# Reshaping a nanobody against an acyl carrier protein

The target is acyl carrier protein from Lysinibacillus, or possibly one domain of it: MDNNIYEKILNILQEIRPDINFTSSEGLISNEILDSFDVITIISLIMEEFLIKIDVDDITPEYFDSVTNIVTLVQKNINHG

The starting binder is this nanobody, numbered sequentially along its chain: QVQLVESGGGLVQAGGSLRLSCVVSGSISADYIVGWYRQAPGKQRELVAAIYSDGGTEYVDSVKGRFTISKDNAKKTVYLQMNSLKPEDTADYFCNLLIFPEWVELVWGQGTQVTVSS

This is the structural model for those sequences.
């Protein structure tokens, strides 16, 4: 069910940072792989791609720390609409 | 409701300068980030500069020292001063606005074209 969402998010991430292998990376925030510039871009592009609004309280390092967590963030906010 | 209108694009020779404007209509009562993005044909939008509601700024490495993002709160306008332009800066330039009340809000402008000739 979430494979389509996963692939769309992976494509967005790979366009932003083609130097990173997101399928094998962990700790995107906690290991400082992504910076604040990347996060701003991710928020903008996922909101546009999925036509969602994101709860401000969900803008946390934990949600952006892995591709799986970003997928969870998007899935939570799709169902909220 | 908030809307964004870009202006200031055009054709310029390499080494030249342009100043882009992003006029914000409407009221913003929460923290925000304004970003200038660019998009070359067939590519995804790339964030090149950002300015926060508190005045902080960030830039992508390829434009540091050449581009300056700034804001004029009285005119509700965010500027991108682009100096020492290169042909690789050629793109459609878009501003967007992220607003952080209870729910994150996103607004995009329609874009303004910048063409840098060699």
């Amino acid at each position: 069910m979430d494979n389509n969402i996963y692939e769309k998010i992976l494509n967005i991430l790979q366009e932003i940072r083609p130097d990173i292998n997101f399928t094998s990376s962990e700790g995107l925030i906690s290991n400082e792989i992504l910076d604040s510039f990347d996060v701003i871009t991710i928020i903008s592009l996922i909101m546009e791609e999925f036509l969602i609004k994101i709860d401000v309280d969900d803008i946390t390092p934990e949600y952006f720390d892995s591709v799986t967590n970003i997928v969870t963030l998007v899935q939570k906010n799709i169902n909220h609409g | 409701q908030v809307q964004l209108v870009e202006s200031g694009g055009g054709l310029v020779q390499a080494g030249g300068s342009l100043r882009l404007s992003c006029v914000v209509s409407g009221s913003i009562s929460a923290d925000y980030i304004v970003g200038w993005y660019r998009q070359a044909p067939g590519k995804q939008r790339e964030l090149v500069a950002a300015i926060y509601s508190d005045g902080g700024t960030e830039y992508v490495d390829s434009v540091k020292g050449r581009f300056t993002i700034s804001k004029d709160n009285a005119k509700k306008t965010v500027y991108l001063q682009m100096n020492s332009l290169k042909p690789e800066d050629t793109a459609d330039y878009f501003c967007n606005l992220l607003i952080f009340p209870e729910w994150v809000e996103l607004v995009w402008g329609q874009g303004t074209q910048v063409t840098v000739s060699s």

Every structure here, and every gain, loss or tie in binding, is a computed estimate rather than a measurement.

## CDR2 near target I40, and CDR3 along K53 to V56

The first mutant changes Y to F at position 52, in the binder's CDR2. With this mutation in place, the binder appears in the prediction to match the incumbent, which is the best design so far and for now the starting sequence. Y52 only grazes target S36 and I40, while F52 settles against I40. Removing the hydroxyl leaves a nonpolar ring that suits an isoleucine neighbour, but the closer contact brings no clear benefit, so Y52 stays.

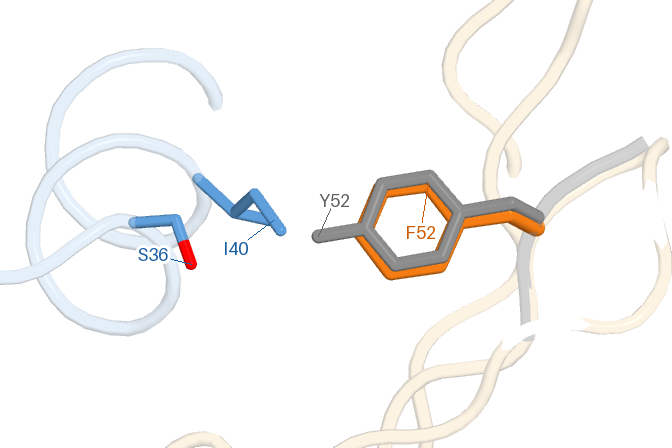
Y to F at position 52 beside target S36 and I40, with the old side chain in gray, the new one in orange and target residues in blue. Dashes in these pictures mark polar contacts in a single prediction; the description keeps to bonds found in a majority of the models.

With W changed to M at position 103, in CDR3, predicted binding to the target is enhanced. The tryptophan lies against target K53, I54 and D55, and the methionine touches the same residues. A slim, flexible side chain may adapt to this loop more easily than a rigid double ring, though the contacts themselves do not explain the gain. This mutant becomes the incumbent, and M103 is carried forward.

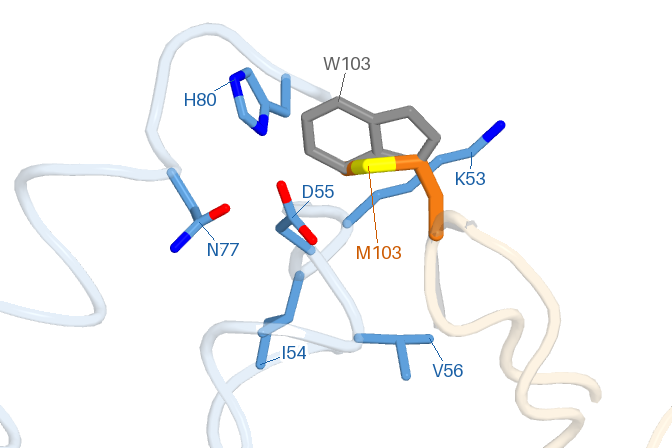
W to M at position 103, with target K53, I54, D55, V56, N77 and H80.

For the mutant with F changed to Y at position 100, also in CDR3, the computed strength of binding shrinks sharply. F100 makes only glancing contact with target V56, and the tyrosine version yields no reliable model of the complex, so there are no new contacts to inspect. One possibility is that the added hydroxyl is unwelcome in nonpolar surroundings. F100 is kept.

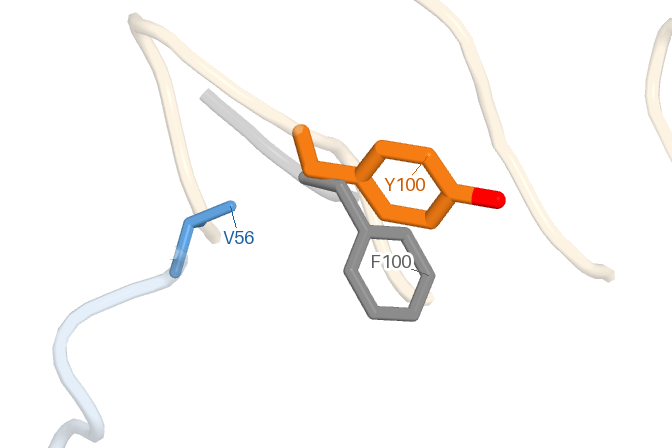
F to Y at position 100 near target V56, with the mutant laid onto the earlier design's pose.

## Around target F37 and M47

With Y replaced by M at position 59, in CDR2, the binder is predicted to perform about as well as the incumbent. Both side chains merely brush target F37. The position seems peripheral enough that trading an aromatic ring for a flexible chain matters little, and the mutation is not adopted.

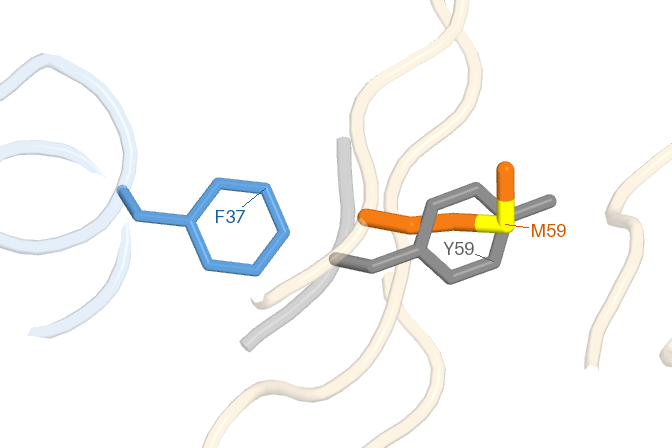
Y to M at position 59, next to target F37.

Once L becomes Y at position 106, in CDR3, modelled binding is greatly reduced. L106 rests on a target helix, against S44, M47 and E48, whereas the tyrosine mutant cannot be placed on the target with any confidence. A long, rigid ring probably needs more room than this spot offers. The incumbent keeps its leucine.

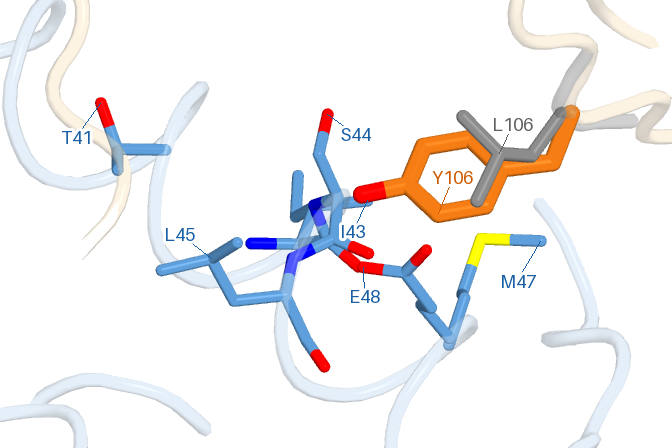
L to Y at position 106, laid onto the earlier design's pose, with target T41, I43, S44, L45, M47 and E48.

For the V to L mutant at position 104, in CDR3, the expected strength of binding falls steeply. V104 nestles among target M47, I54, V56 and I59, and its backbone forms a hydrogen bond with the backbone of I54. Leucine keeps that bond and still meets M47, V56 and I59, but it no longer packs against I54.

Both residues are hydrophobic, so shape is the likely issue. Valine branches right next to the backbone, which makes it compact and well suited to an extended chain, while leucine carries its bulk farther out. V104 remains.

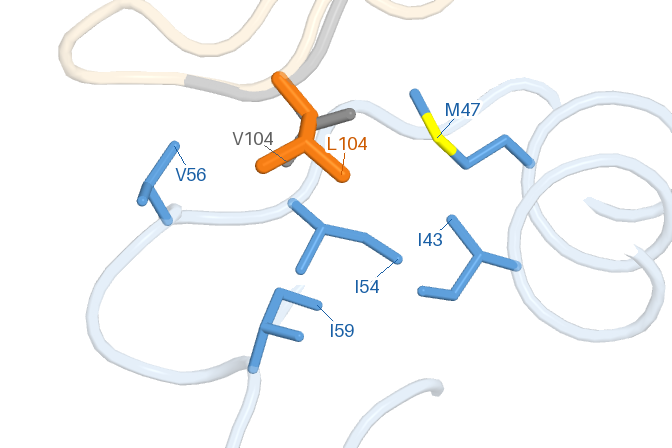
V to L at position 104, among target I43, M47, I54, V56 and I59.

With G changed to S at position 56 of the binder, in CDR2, the design appears to equal the incumbent in predicted binding. Neither residue makes lasting contact with the target. The loop seems to accept a small polar side chain without benefiting from it, and the glycine stays.

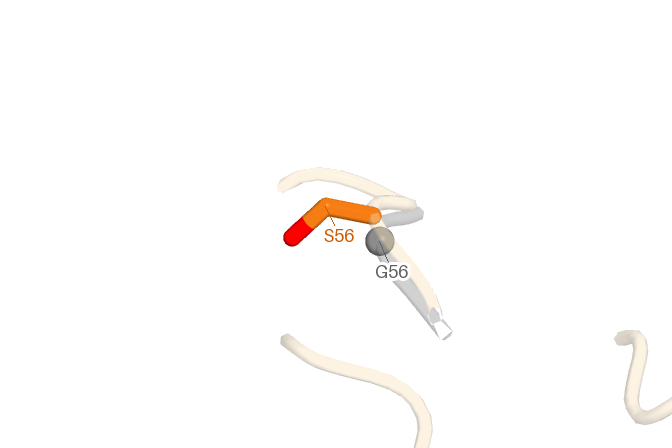
G to S at binder position 56, with no target residue close enough to be drawn.

With L swapped for V at position 106, computed binding is roughly maintained. The shorter side chain still touches target S44 and M47 but no longer reaches E48. Elsewhere, binder A50 comes into contact with target F37, which may offset that loss. Together with the tyrosine result, this suggests that position 106 tolerates a smaller aliphatic residue much better than a large aromatic one. A tie does not displace the incumbent, so L106 is retained.

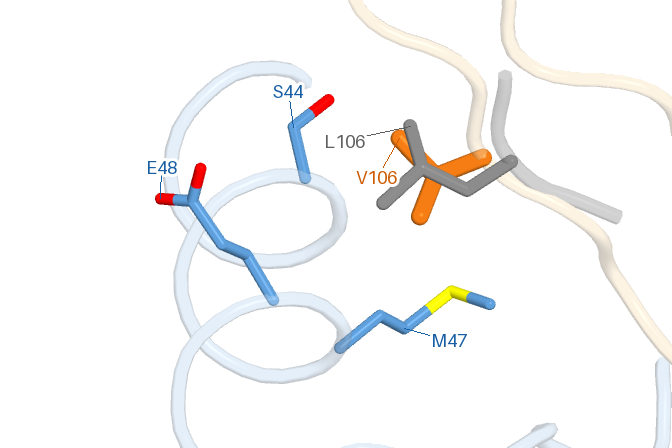
L to V at position 106, facing target S44, M47 and E48.

## CDR3 between target I43 and H80

For the mutant with P changed to G at position 101, in CDR3, the predicted strength of binding grows substantially. Proline and glycine alike only skim target V56. The new interaction appears some way off, where binder framework residue W108, already lying against target E48, now forms a hydrogen bond to it.

Proline restricts the backbone, while glycine allows angles that other residues find difficult. A reasonable inference is that this freedom lets CDR3 settle into a better fit. The mutant becomes the incumbent, carrying both G101 and M103. In its model, binder F100 rests properly against target V56, and M103 also reaches target H80.

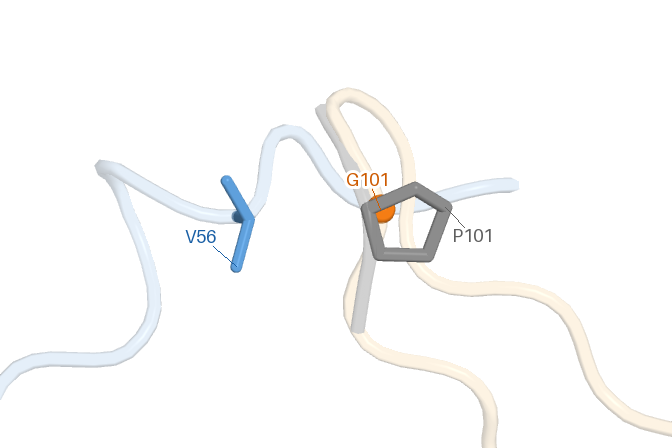
P to G at position 101, near target V56.

With V replaced by Y at position 104, the binder is predicted to underperform the incumbent by a wide margin. Tyrosine retains valine's contacts with target M47, I54, V56 and I59, as well as the backbone hydrogen bond to I54, and extends to I43. Binder L98 also picks up target M47, but F100 loses its hold on V56.

Touching more of the target does not guarantee a better fit. As with leucine, the site seems to resist a residue larger than valine, and here the ring may disturb the neighbouring part of the loop. The mutation is dropped.

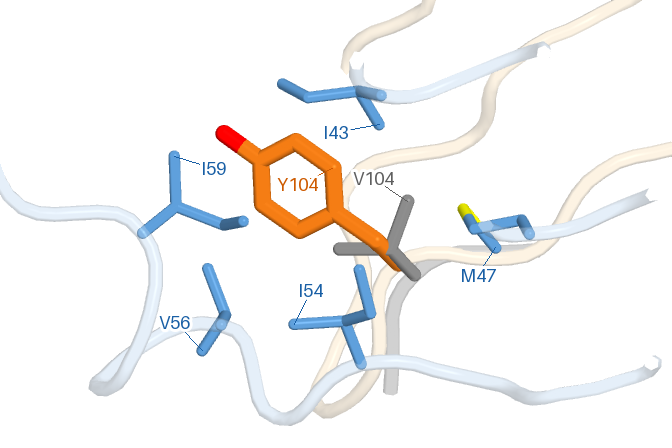
V to Y at position 104, surrounded by target I43, M47, I54, V56 and I59.

With L changed to M at position 98, in CDR3, binding is expected to be reduced. Leucine sits against target I43, and methionine touches both I43 and S44, while binder Q44 gains a contact with target L45. The losses gather at target E48, which parts from binder L106 and loses both its packing and its hydrogen bond with W108. The longer side chain may shift how the binder sits along the helix. L98 stays.

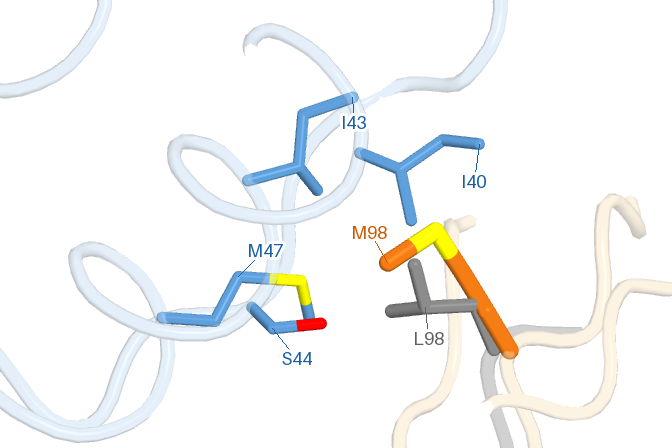
L to M at position 98, with target I40, I43, S44 and M47.

For the F to S mutant at position 100, the modelled strength of binding drops markedly. The phenylalanine ring leans on target V56, which the small, polar serine scarcely reaches. The hydrogen bond between binder W108 and target E48 also disappears. The ring probably provides nonpolar cover for V56 and may help support the loop, so the incumbent keeps it.

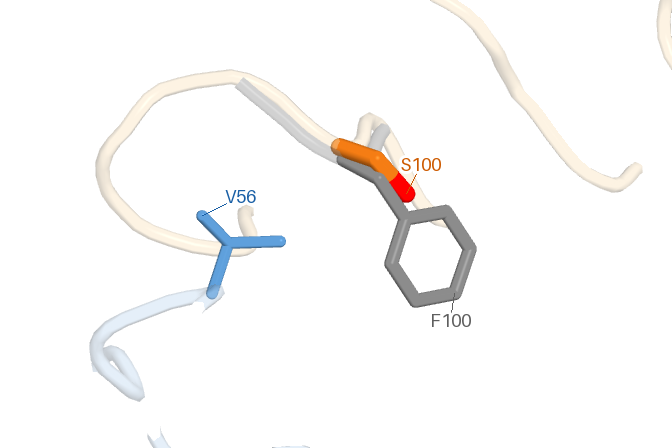
F to S at position 100, opposite target V56.

With M changed back to W at position 103, the binder appears to match the incumbent in computed binding. Tryptophan covers target K53, I54 and D55 but lacks methionine's contact with H80, and binder V60 loses touch with target F37.

Methionine came out ahead when position 101 was proline, yet the two residues are about level now that it is glycine. Its advantage therefore seems to depend on the rest of the loop, perhaps because a freer backbone can accommodate either side chain. M103 is retained.

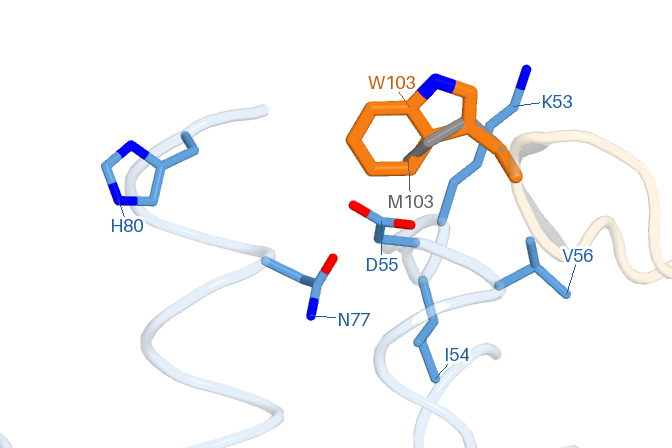
M to W at position 103, alongside target K53, I54, D55, V56, N77 and H80.

When L becomes W at position 98, predicted binding is severely reduced. Leucine's contact with target I43 gives way to a complex too uncertain to interpret. Since methionine also does worse here, the space probably suits leucine's compact, branched shape, with tryptophan far too bulky for it. The incumbent is unchanged.

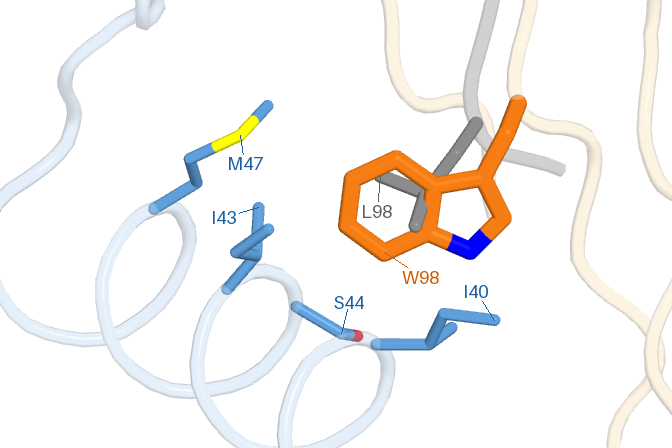
L to W at position 98, laid onto the earlier design's pose, with target I40, I43, S44 and M47.

## CDR1 at target I40, and CDR3 at V56

For the mutant with I changed to W at position 33, in CDR1, the computed strength of binding shrinks dramatically. Isoleucine contacts target I40, and tryptophan spreads over both I40 and F37. Meanwhile binder L47 loses I40, and the hydrogen bonds from binder Y37 to target S44 and from W108 to target E48 are gone. The large ring may act as a wedge, lifting the framework away from the target helix. I33 is kept.

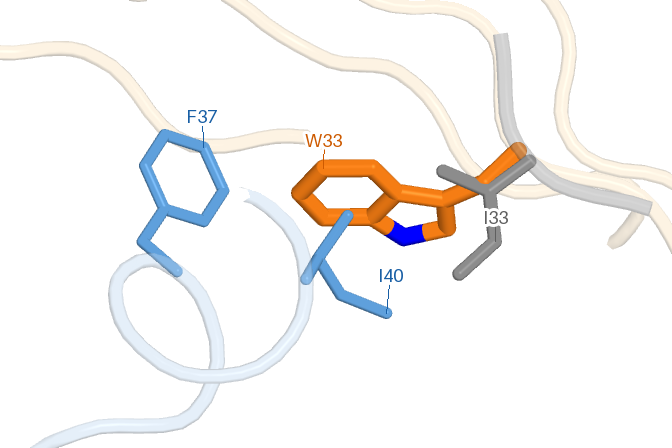
I to W at position 33, beside target F37 and I40.

With F replaced by W at position 100, the binder is predicted to underperform the incumbent. Tryptophan preserves the contact with target V56 and adds I59, but binder V104 stops packing against I54 and I59. The bigger ring seems to compete with V104 for the same hydrophobic patch. The setback is milder than with tyrosine or serine, but F100 still stays.

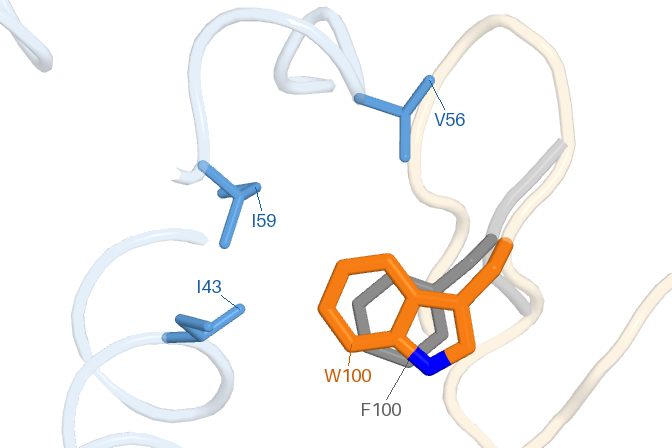
F to W at position 100, with target I43, V56 and I59.

With F changed to H at position 100, modelled binding is strongly reduced. Histidine still lies against target V56, but binder M103 loses target H80, and W108 loses its hydrogen bond to E48. A ring alone is evidently not enough. Across the substitutions here, the likeliest reading is that the position needs a nonpolar side chain of about phenylalanine's size, so this mutation is also set aside.

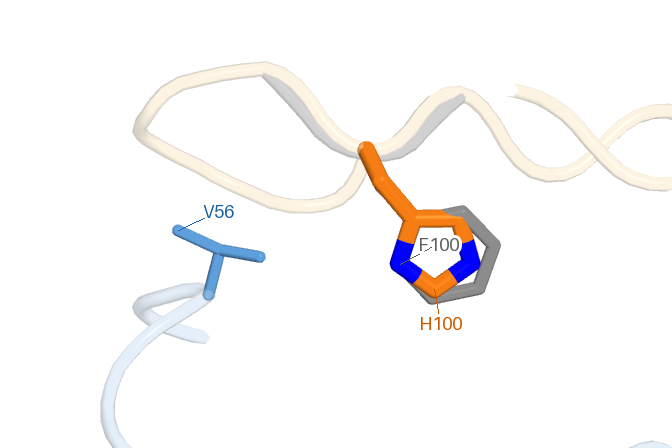
F to H at position 100, next to target V56.

## The whole interface

The best design overall carries P to G at position 101 and W to M at position 103. It is predicted to bind far better than the starting nanobody, and its interface is modelled with confidence.

Its sequence is: QVQLVESGGGLVQAGGSLRLSCVVSGSISADYIVGWYRQAPGKQRELVAAIYSDGGTEYVDSVKGRFTISKDNAKKTVYLQMNSLKPEDTADYFCNLLIFGEMVELVWGQGTQVTVSS

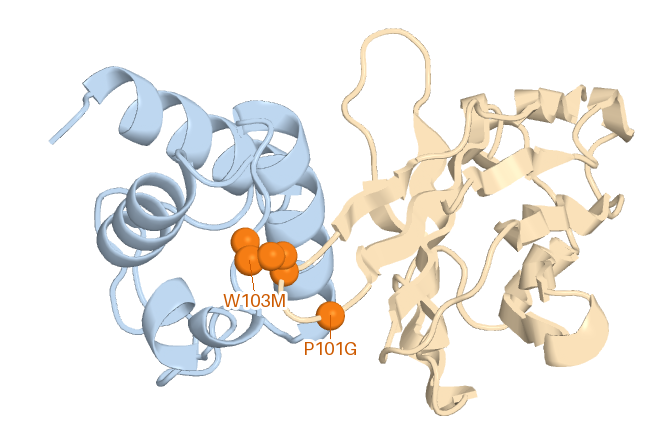
The final complex, with the target in pale blue, the binder in pale orange and the side chains that differ from the start as orange spheres.

## What this target wants from a binder

The predictions favor a closely fitted CDR3 over the hydrophobic surface formed by target I43, M47, I54, V56 and I59. That means a compact valine at binder position 104, leucine at 98, phenylalanine at 100 and a modest aliphatic residue, leucine or valine, at 106. The backbones of binder E102 and V104 form hydrogen bonds with target V56 and I54. Glycine is preferred to proline at 101, and with it in place either methionine or tryptophan serves at 103.

The rest of the modelled interface draws heavily on the framework. Binder I33 and L47 cover target I40, while L47, E58 and V60 meet F37. Hydrogen bonds link binder Y37 and N96 to target S44, and E58 to S36. Target E48 takes a salt bridge from binder R45 and a hydrogen bond from W108. These polar partners were never mutated, so their importance is inferred from the structure.

The predictions argue against extra bulk at binder positions 33, 98, 100, 104 and 106, and against polar replacements at 100, while the substitutions tried at 52, 56 and 59 make little difference. Above all, they favor side chains that fit without displacing their neighbours, since a new contact here often comes at the cost of an existing one.